# Mutating a minibinder against a polymerase/histidinol phosphatase domain protein

The target is a polymerase/histidinol phosphatase N-terminal domain-containing protein from Gammaproteobacteria: MKSTDNAQISSNSYNSIRVDFHSHTKCSDGHLTPAELIDRASNYQIEQFAITDHDTVAGVTIAEQHIRDNNLKIRLISGIEISSLWQNFEIHIVGLNMDVQHPALTSLIASQQQAREERAHLMAEKLTKAGFENCYEDAKTLAQDGTITRAHFARVLHNRGVVSTLQKAFDKYIGKGQRAYVKPLWCSIEHAIEVINASGGYSVIAHPMKYGLSTKWLRRLIVDFNDAGGDAMEVVSAQMNPQQKLLSIELCQQYGLQASVGSDFHYPNRWSDLGKNLSVPDNLSVIWQHWNKNQ

The starting binder has 79 residues: MSKFSHIDDELFQALFMEAADKLGKEKGIPEDTLDFASKNVGVLRQVFDRTAEDGDSAVEELMKAIQYAIDEGIVNPDQ

Here is the predicted structure of the unmutated complex.
């Protein structure tokens, strides 16, 4: 009788490497500094690790210096989580193993930051046309050092007594289809993939089960991603239930994508942690083969 | 996973602000604790996605998630 021990069924032994390729620091919306996060990953004996902060690589540089300064044995793979648009859905594209100094990547990061400011100005212009002046400055005051969002505009309207709840600001003025709505100005998934590829990196559909897409729409996303030169999709994350994991694996196989994994770590908690339960079936090609074949 | 699991990020942020206001007014939670929690929206999003039930109100479920995060020390005032 042949053994079915899945822990020993790894494609070219790559699945035996302890990895986590999706995590966040204080450089975006995570709880830990890059140094604290890399120390935690090292203490958990993670061998290859990526910091994938939203639209920035700032945490990568900090963590690389920390590894050198402390002679840590963990291998940091450069990472980013790019906010992008596909069919009016916000889709996150993880980039891995990029040249973080590549001009195309630094230009995309800068343009993503500029797009957030431009959108805020456009929303304020539409609110002025609706009779509500000076919304940009009021929203900026509420946002302080942070990015101005629709939530801040909703609060401005609520503070002025225009709406009784922040939800009603979305319902009447700034929600999708309303007169002051401005869609996100993020790059397309095609452009994100192009930039990641130009920087020598590999692209990944992040947390595919989180977008609220039907299976039909998710299949369309995967086809368009693949046609644009995308490389992988996440098939295991800490928040997937068993049915979501099985569907992710099935889709990955069906469309010939490579597999990636990541905890999507934001903070220490009792439900999940770095590197836990991130193995994939041996019949999937894994994204980390690309930086392990030359070792 | 509750019926609230797919709320877009900006609406979630607005609902969080509304929940924080209610907690401040109704439960007397210090404003600096609630302001500190706002700096950890991604963390609170993950707490909410794990703790929320199929109740009548996303704001009510978010108030529970914020209170849970405070009680468990997941979110602390900036020192």
């Amino acid at each position: 009788m042949k053994s079915t021990d899945n822990a020993q069924i790894s494609s070219n032994s790559y699945n035996s490497i302890r990895v986590d390729f999706h995590s966040h620091t204080k450089c975006s919306d995570g709880h830990l500094t890059p140094a604290e996060l890399i120390d935690r990953a090292s203490n958990y004996q993670i061998e290859q690790f990526a910091i994938t902060d939203h639209d920035t690589v700032a945490g990568v540089t900090i963590a690389e210096q920390h590894i050198r300064d402390n002679n840590l044995k963990i291998r940091l793979i450069s990472g980013i989580e790019i906010s992008s648009l596909w069919q009016n859905f916000e889709i996150h594209i993880v980039g891995l193993n990029m040249d973080v100094q590549h001009p195309a990547l630094t230009s995309l990061i800068a343009s993503q930051q500029q797009a957030r400011e431009e959108r805020a100005h456009l929303m304020a212009e539409k609110l002025t046309k609706a009779g509500f002046e000076n919304c940009y400055e009021d929203a900026k005051t509420l946002a302080q050092d942070g990015t101005i969002t629709r939530a801040h505009f909703a609060r401005v309207l609520h503070n002025r007594g225009v709406v009784s709840t922040l939800q009603k600001a979305f319902d009447k003025y700034i929600g999708k289809g309303q007169r002051a709505y401005v869609k996100p100005l993020w790059c397309s998934i095609e452009h994100a993939i192009e930039v990641i590829n130009a920087s020598g990196g590999y692209s990944v559909i992040a947390h595919p089960m989180k977008y609220g897409l039907s299976t039909k729409w998710l299949r369309r996303l995967i086809v368009d991603f693949n046609d644009a030169g995308g490389d992988a999709m996440e098939v295991v994350s800490a928040q997937m239930n068993p049915q979501q994991k099985l569907l992710s694996i099935e889709l990955c196989q069906q469309y010939g994508l490579q597999a990636s994994v990541g905890s999507d770590f934001h903070y220490p908690n009792r439900w999940s942690d770095l590197g836990k339960n991130l193995s994939v079936p041996d019949n999937l090609s894994v994204i980390w083969q690309h930086w392990n074949k030359n070792q | 996973m509750s019926k609230f699991s797919h709320i877009d990020d900006e609406l979630f942020q607005a609902l969080f602000m509304e929940a924080a206001d209610k907690l401040g007014k109704e439960k007397g939670i210090p404003e600096d604790t609630l302001d500190f929690a706002s700096k950890n929206v991604g963390v609170l999003r993950q707490v909410f996605d794990r703790t929320a039930e199929d109740g009548d109100s996303a704001v009510e479920e978010l108030m529970k998630a914020i209170q849970y995060a405070i009680d468990e020390g997941i979110v602390n005032p900036d020192q």

Binder helix 1 lies against target Arg150, Ala151, Leu166 and Phe170, while helix 2 meets the target loop bearing His266, Tyr267 and Trp271. All structures and effects described here come from a prediction model and may not reflect real binding. Each step mutates the reference, meaning the best binder so far.

## 1. Ser38Asp and Arg50His

In binder helix 2, Ser38 has no stable target contact, and Arg50 rests against target Trp271. The pair is predicted to improve binding and enters the reference. Asp38 hydrogen-bonds to target His152, while His50 retains target Trp271 and adds a hydrogen bond to target Tyr267. Either new bond could explain the gain.

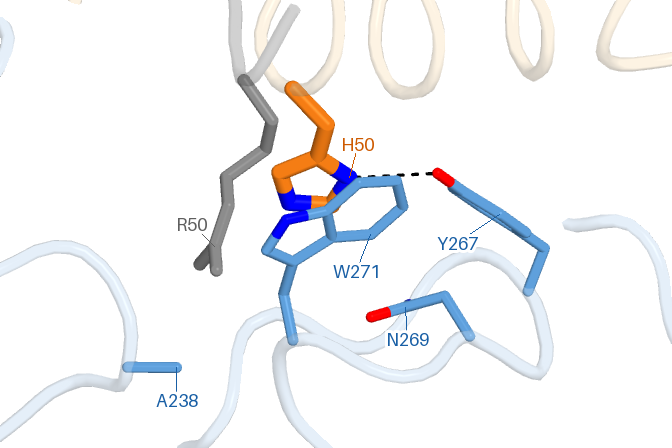
Arg50His beside target Tyr267 and Trp271, with the old side chain gray, the new one orange and target residues blue. Dashes in these pictures mark polar contacts in a single prediction; some don't hold up in repeat predictions, and the text doesn't count them.

## 2. Leu11Val and Met17Ile

In helix 1, Leu11 contacts target Gln167 and Phe170, and Met17 contacts target Ala151 and Leu166. These mutations are expected to hurt and are dropped. Val11 keeps only target Phe170, and Ile17 only target Leu166, suggesting that the beta-branched replacements lack reach.

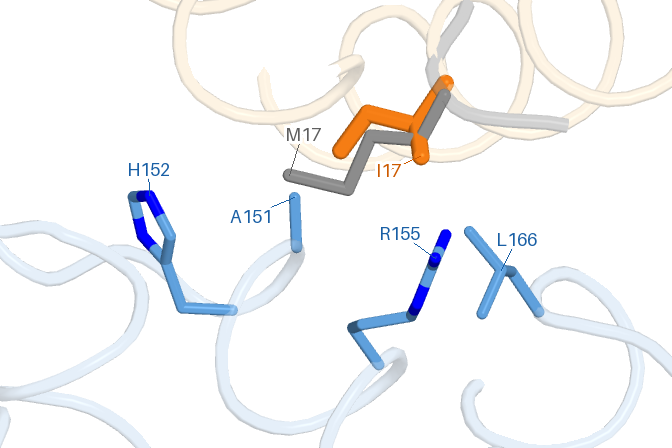
Met17Ile near target Ala151 and Leu166.

## 3. Asp8Leu and Glu18Val

Asp8, in the loop before helix 1, forms a salt bridge with target Arg150; Glu18, within that helix, grazes target Thr165 and Leu166. The combination is predicted to impair binding severely, so the reference stands. The variant cannot be placed reliably on the target. Losing the salt bridge is a plausible cause, although the two mutations are not separated here.

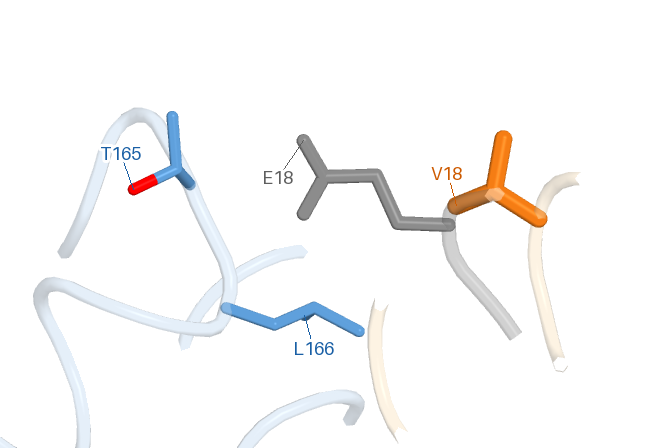
Glu18Val, overlaid on the reference pose, near target Thr165 and Leu166.

## 4. Ala14Val

Ala14 of helix 1 nestles among target Ala151, Leu166 and Phe170. Valine is expected to hurt and is not kept. It touches target Gln167 and Phe170, while binder Asp8 loses its salt bridge and binder Glu10 its hydrogen bond to the target Arg150 backbone. The added bulk probably displaces the helix, and new salt bridges to target Arg155 do not compensate.

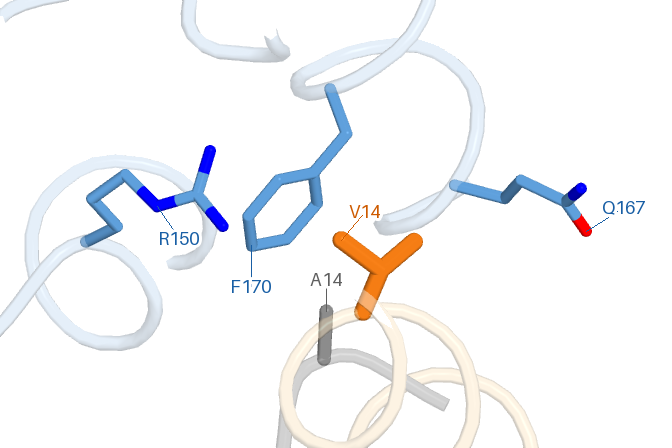
Ala14Val near target Arg150, Gln167 and Phe170, with the old binder overlaid on the new pose.

## 5. Asp32Tyr

Asp32 lies in the loop between helices 1 and 2, without a lasting target contact. The mutation is predicted to impair binding and is discarded. Tyr32 finds no partner either, and the contacts do not explain the result.

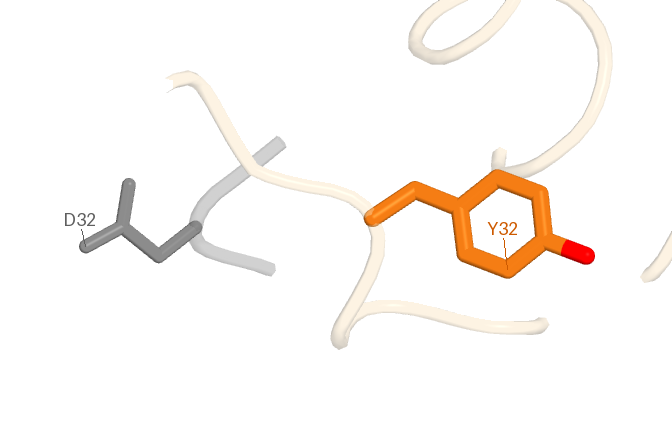
Asp32Tyr, with the old binder overlaid on the new pose and no target residue close enough to draw.

## 6. Asp8Asn

Binder Asp8, the salt-bridge partner of target Arg150, becomes its neutral amide. This is expected to hurt greatly, and aspartate stays. No dependable binding pose emerges. Because asparagine is nearly the same size, the negative charge appears to be what matters.

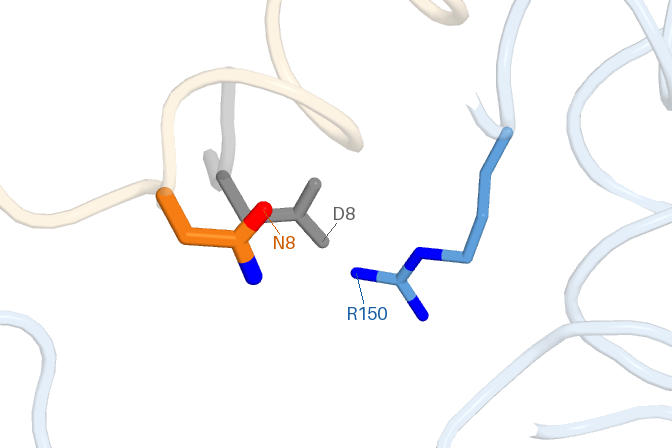
Asp8Asn beside target Arg150.

## 7. Glu10Tyr

Glu10 of helix 1 forms salt bridges with target Arg119 and Arg150, hydrogen-bonds to the latter's backbone, and touches target Thr149 and Phe170. Tyrosine is predicted to impair binding sharply and is rejected. The binder's placement becomes uncertain, probably because a bulky neutral ring cannot replace a carboxylate shared by two arginines.

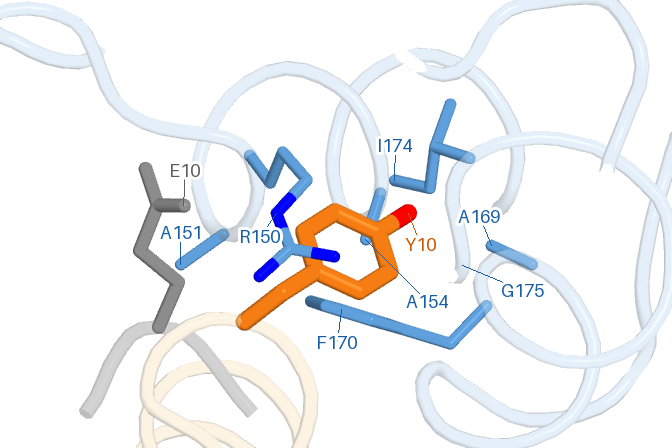
Glu10Tyr, overlaid on the reference pose, near target Arg150 and Phe170.

## 8. Glu10Lys and Leu11Ala

This step reverses the charge facing target Arg119 and Arg150 and trims the leucine lying against target Gln167 and Phe170. Together the mutations are expected to hurt badly, and neither is retained. No trustworthy pose is found. Lysine likely repels the arginines, and lost leucine packing may add to the cost.

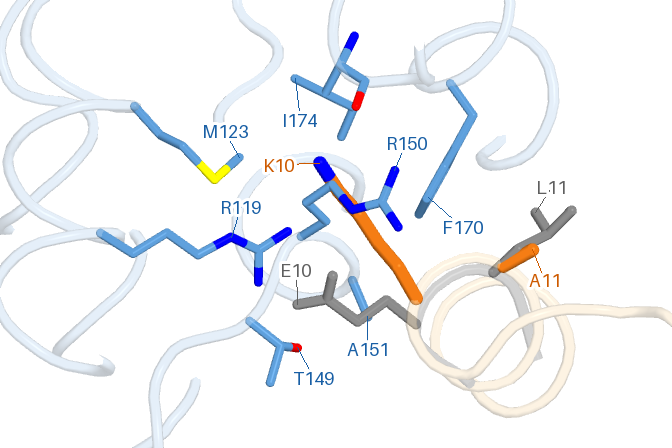
Glu10Lys and Leu11Ala, overlaid on the reference pose, near target Arg119, Arg150 and Phe170.

## 9. Phe16Ala and Asp49Glu

Neither Phe16 in helix 1 nor Asp49 in helix 2 consistently touches the target. The pair is expected to help, and the reference takes both. Glu49 forms a salt bridge with target Lys210, plausibly through the reach of its extra methylene. Ala16 makes no contact but could act indirectly: nearby, binder Leu15 and Glu18 gain contacts with target Gln167.

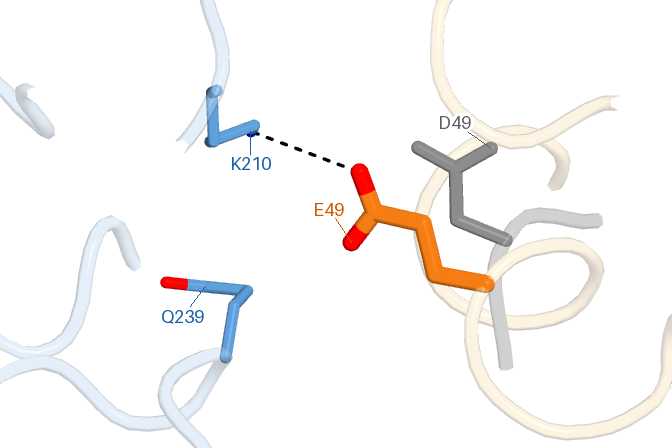
Asp49Glu near target Lys210 and Gln239.

## 10. Leu11Tyr and Glu18His

Binder Leu11 now touches only target Phe170, while binder Glu18 hydrogen-bonds to the backbone of target Leu166 and Gln167. Replacing both is predicted to impair binding greatly, leaving the reference unchanged. Tyr11 gains a hydrogen bond to target Gln167, but His18 loses both backbone bonds. A carboxylate probably suits those backbone groups better, though the tyrosine may also contribute.

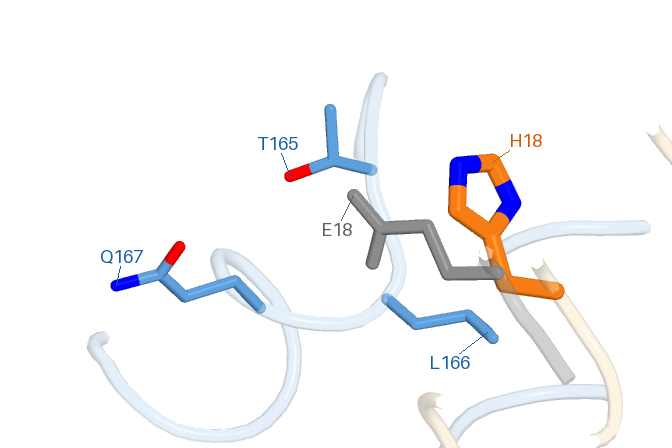
Glu18His beside target Thr165, Leu166 and Gln167.

## 11. Asp8Trp

A large aromatic residue replaces the binder aspartate paired with target Arg150. The mutation is expected to hurt severely and is set aside. Trp8 only brushes the arginine, suggesting that ring surface is no substitute for charge here.

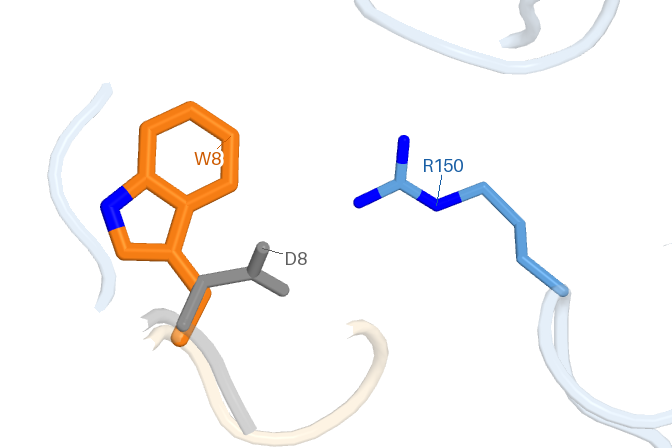
Asp8Trp beside target Arg150.

## 12. Leu11Phe and Asp35Leu

Binder Leu11 rests on target Phe170; Asp35 of helix 2 hydrogen-bonds to target Gln144 and pairs with target Arg155. Predicted binding is essentially unchanged, and the reference stays. Phe11 touches target Gln167 as well as Phe170, whereas Leu35 has no stable contact. Both changes may be tolerated, or a gain may offset a loss.

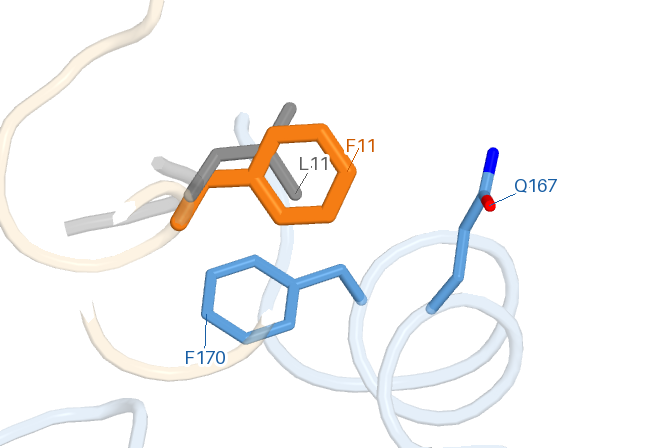
Leu11Phe near target Gln167 and Phe170.

## 13. Met1Tyr and Ala14Asn

The binder's N-terminal Met1 grazes target Gln244, and its Ala14 sits against target Ala151, Leu166 and Phe170. The mutations are predicted to impair binding strongly and are dropped. The complex cannot be modelled with confidence. A larger, polar residue at 14 probably fits that tight, nonpolar patch poorly, although an effect of Tyr1 is not excluded.

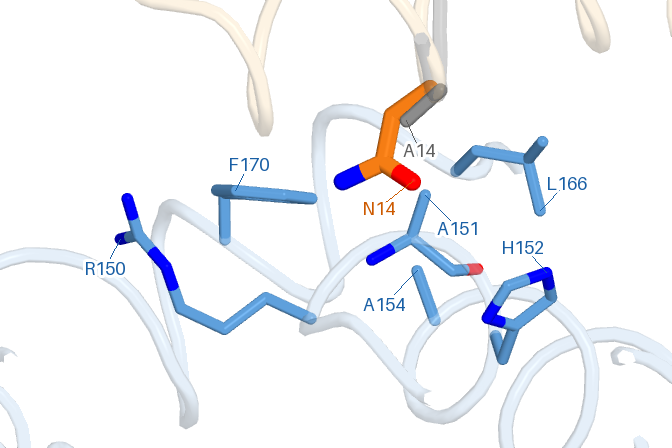
Ala14Asn, overlaid on the reference pose, near target Ala151, Leu166 and Phe170.

## 14. Gln13Glu and Lys64Ala

Gln13 of helix 1 hydrogen-bonds to target Thr149 and touches target Ala151; Lys64 of helix 3 has no regular target partner. The pair is expected to hurt and is not adopted. Glu13 preserves the glutamine's contacts, Ala64 makes none, and changes elsewhere are mixed, so the contacts offer no clear explanation.

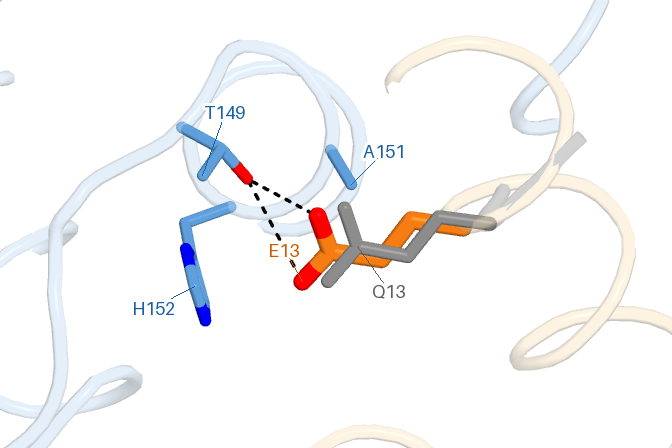
Gln13Glu near target Thr149, Ala151 and His152.

## 15. Ala14Tyr and Asp38Gln

Binder Ala14 faces target Ala151, Leu166 and Phe170, and binder Asp38 hydrogen-bonds to target His152. Changing both is predicted to impair binding substantially, so the reference holds. Tyr14 reaches the target Gln167 backbone but loses target Ala151, and Gln38 trades target His152 for the target Thr147 backbone. Binder Glu18 also loses a backbone bond, consistent with crowding at position 14, though either mutation could be responsible.

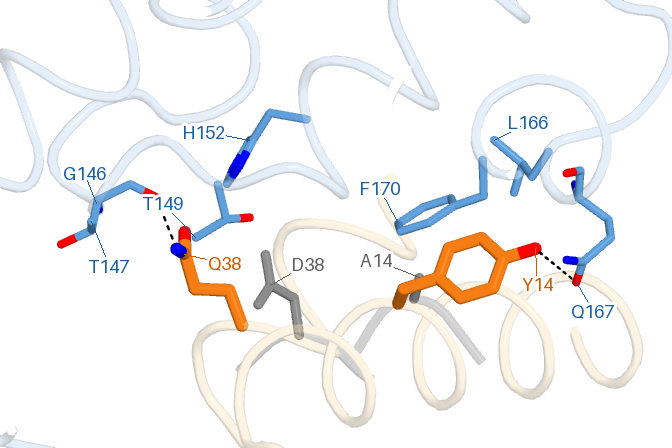
Ala14Tyr and Asp38Gln near target Thr147, His152, Gln167 and Phe170.

## 16. Asp9Pro

Asp9, at the start of helix 1, lightly touches target His92 and, in the starting design, lies near the like-charged target Glu90. Proline is expected to help and joins the reference. It makes only a glancing contact with target Glu90, so the benefit may come from removing repulsion or stiffening the helix's first turn.

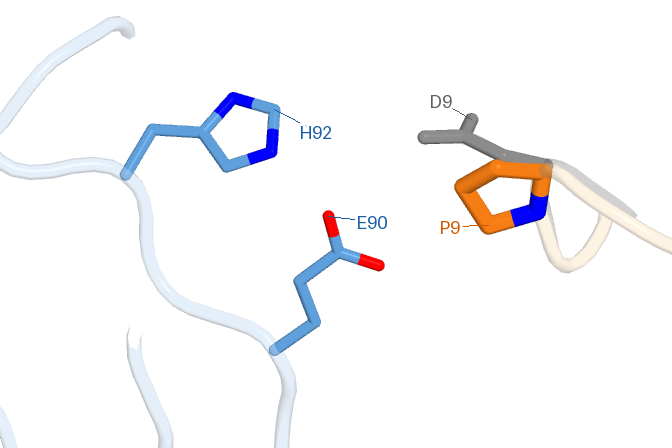
Asp9Pro near target Glu90 and His92.

## The final design and what the target favors

The best design carries Asp9Pro, Phe16Ala, Ser38Asp, Asp49Glu and Arg50His: MSKFSHIDPELFQALAMEAADKLGKEKGIPEDTLDFADKNVGVLRQVFEHTAEDGDSAVEELMKAIQYAIDEGIVNPDQ

It is predicted to bind far better than the start, with a confidently modelled interface.

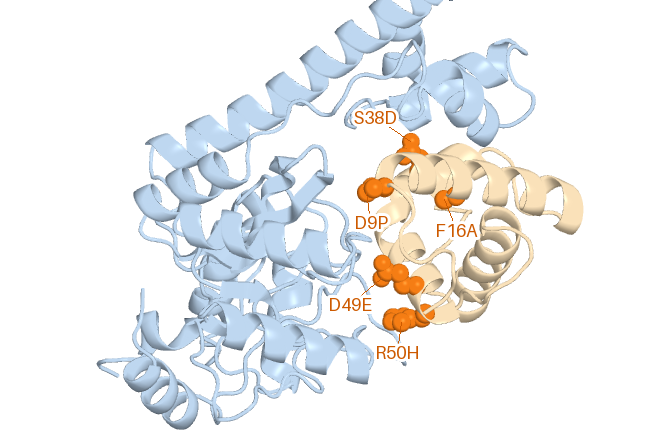
The final complex, with the target pale blue, the binder pale orange and side chains that differ from the start as orange spheres.

Above all, the predictions favor acidic binder residues at positions 8 and 10, both pairing with target Arg150 and the latter also with target Arg119. Against the target's Ala151, Leu166 and Phe170 patch, they favor a small alanine at 14. Paired mutations suggest, less firmly, keeping a sizeable hydrophobic residue at 11, methionine at 17 and glutamate at 18.

Along helix 2, the favored design offers Asp38 to target His152, Glu49 to target Lys210 and His50 to target Trp271, though none is tested alone. Binder Val43, Gln46 and Val47, never mutated, cover target Tyr267. Proline is preferred to aspartate at 9, near target Glu90. The predictions argue most clearly against removing the negative charge at 8 or 10 and against enlarging position 14.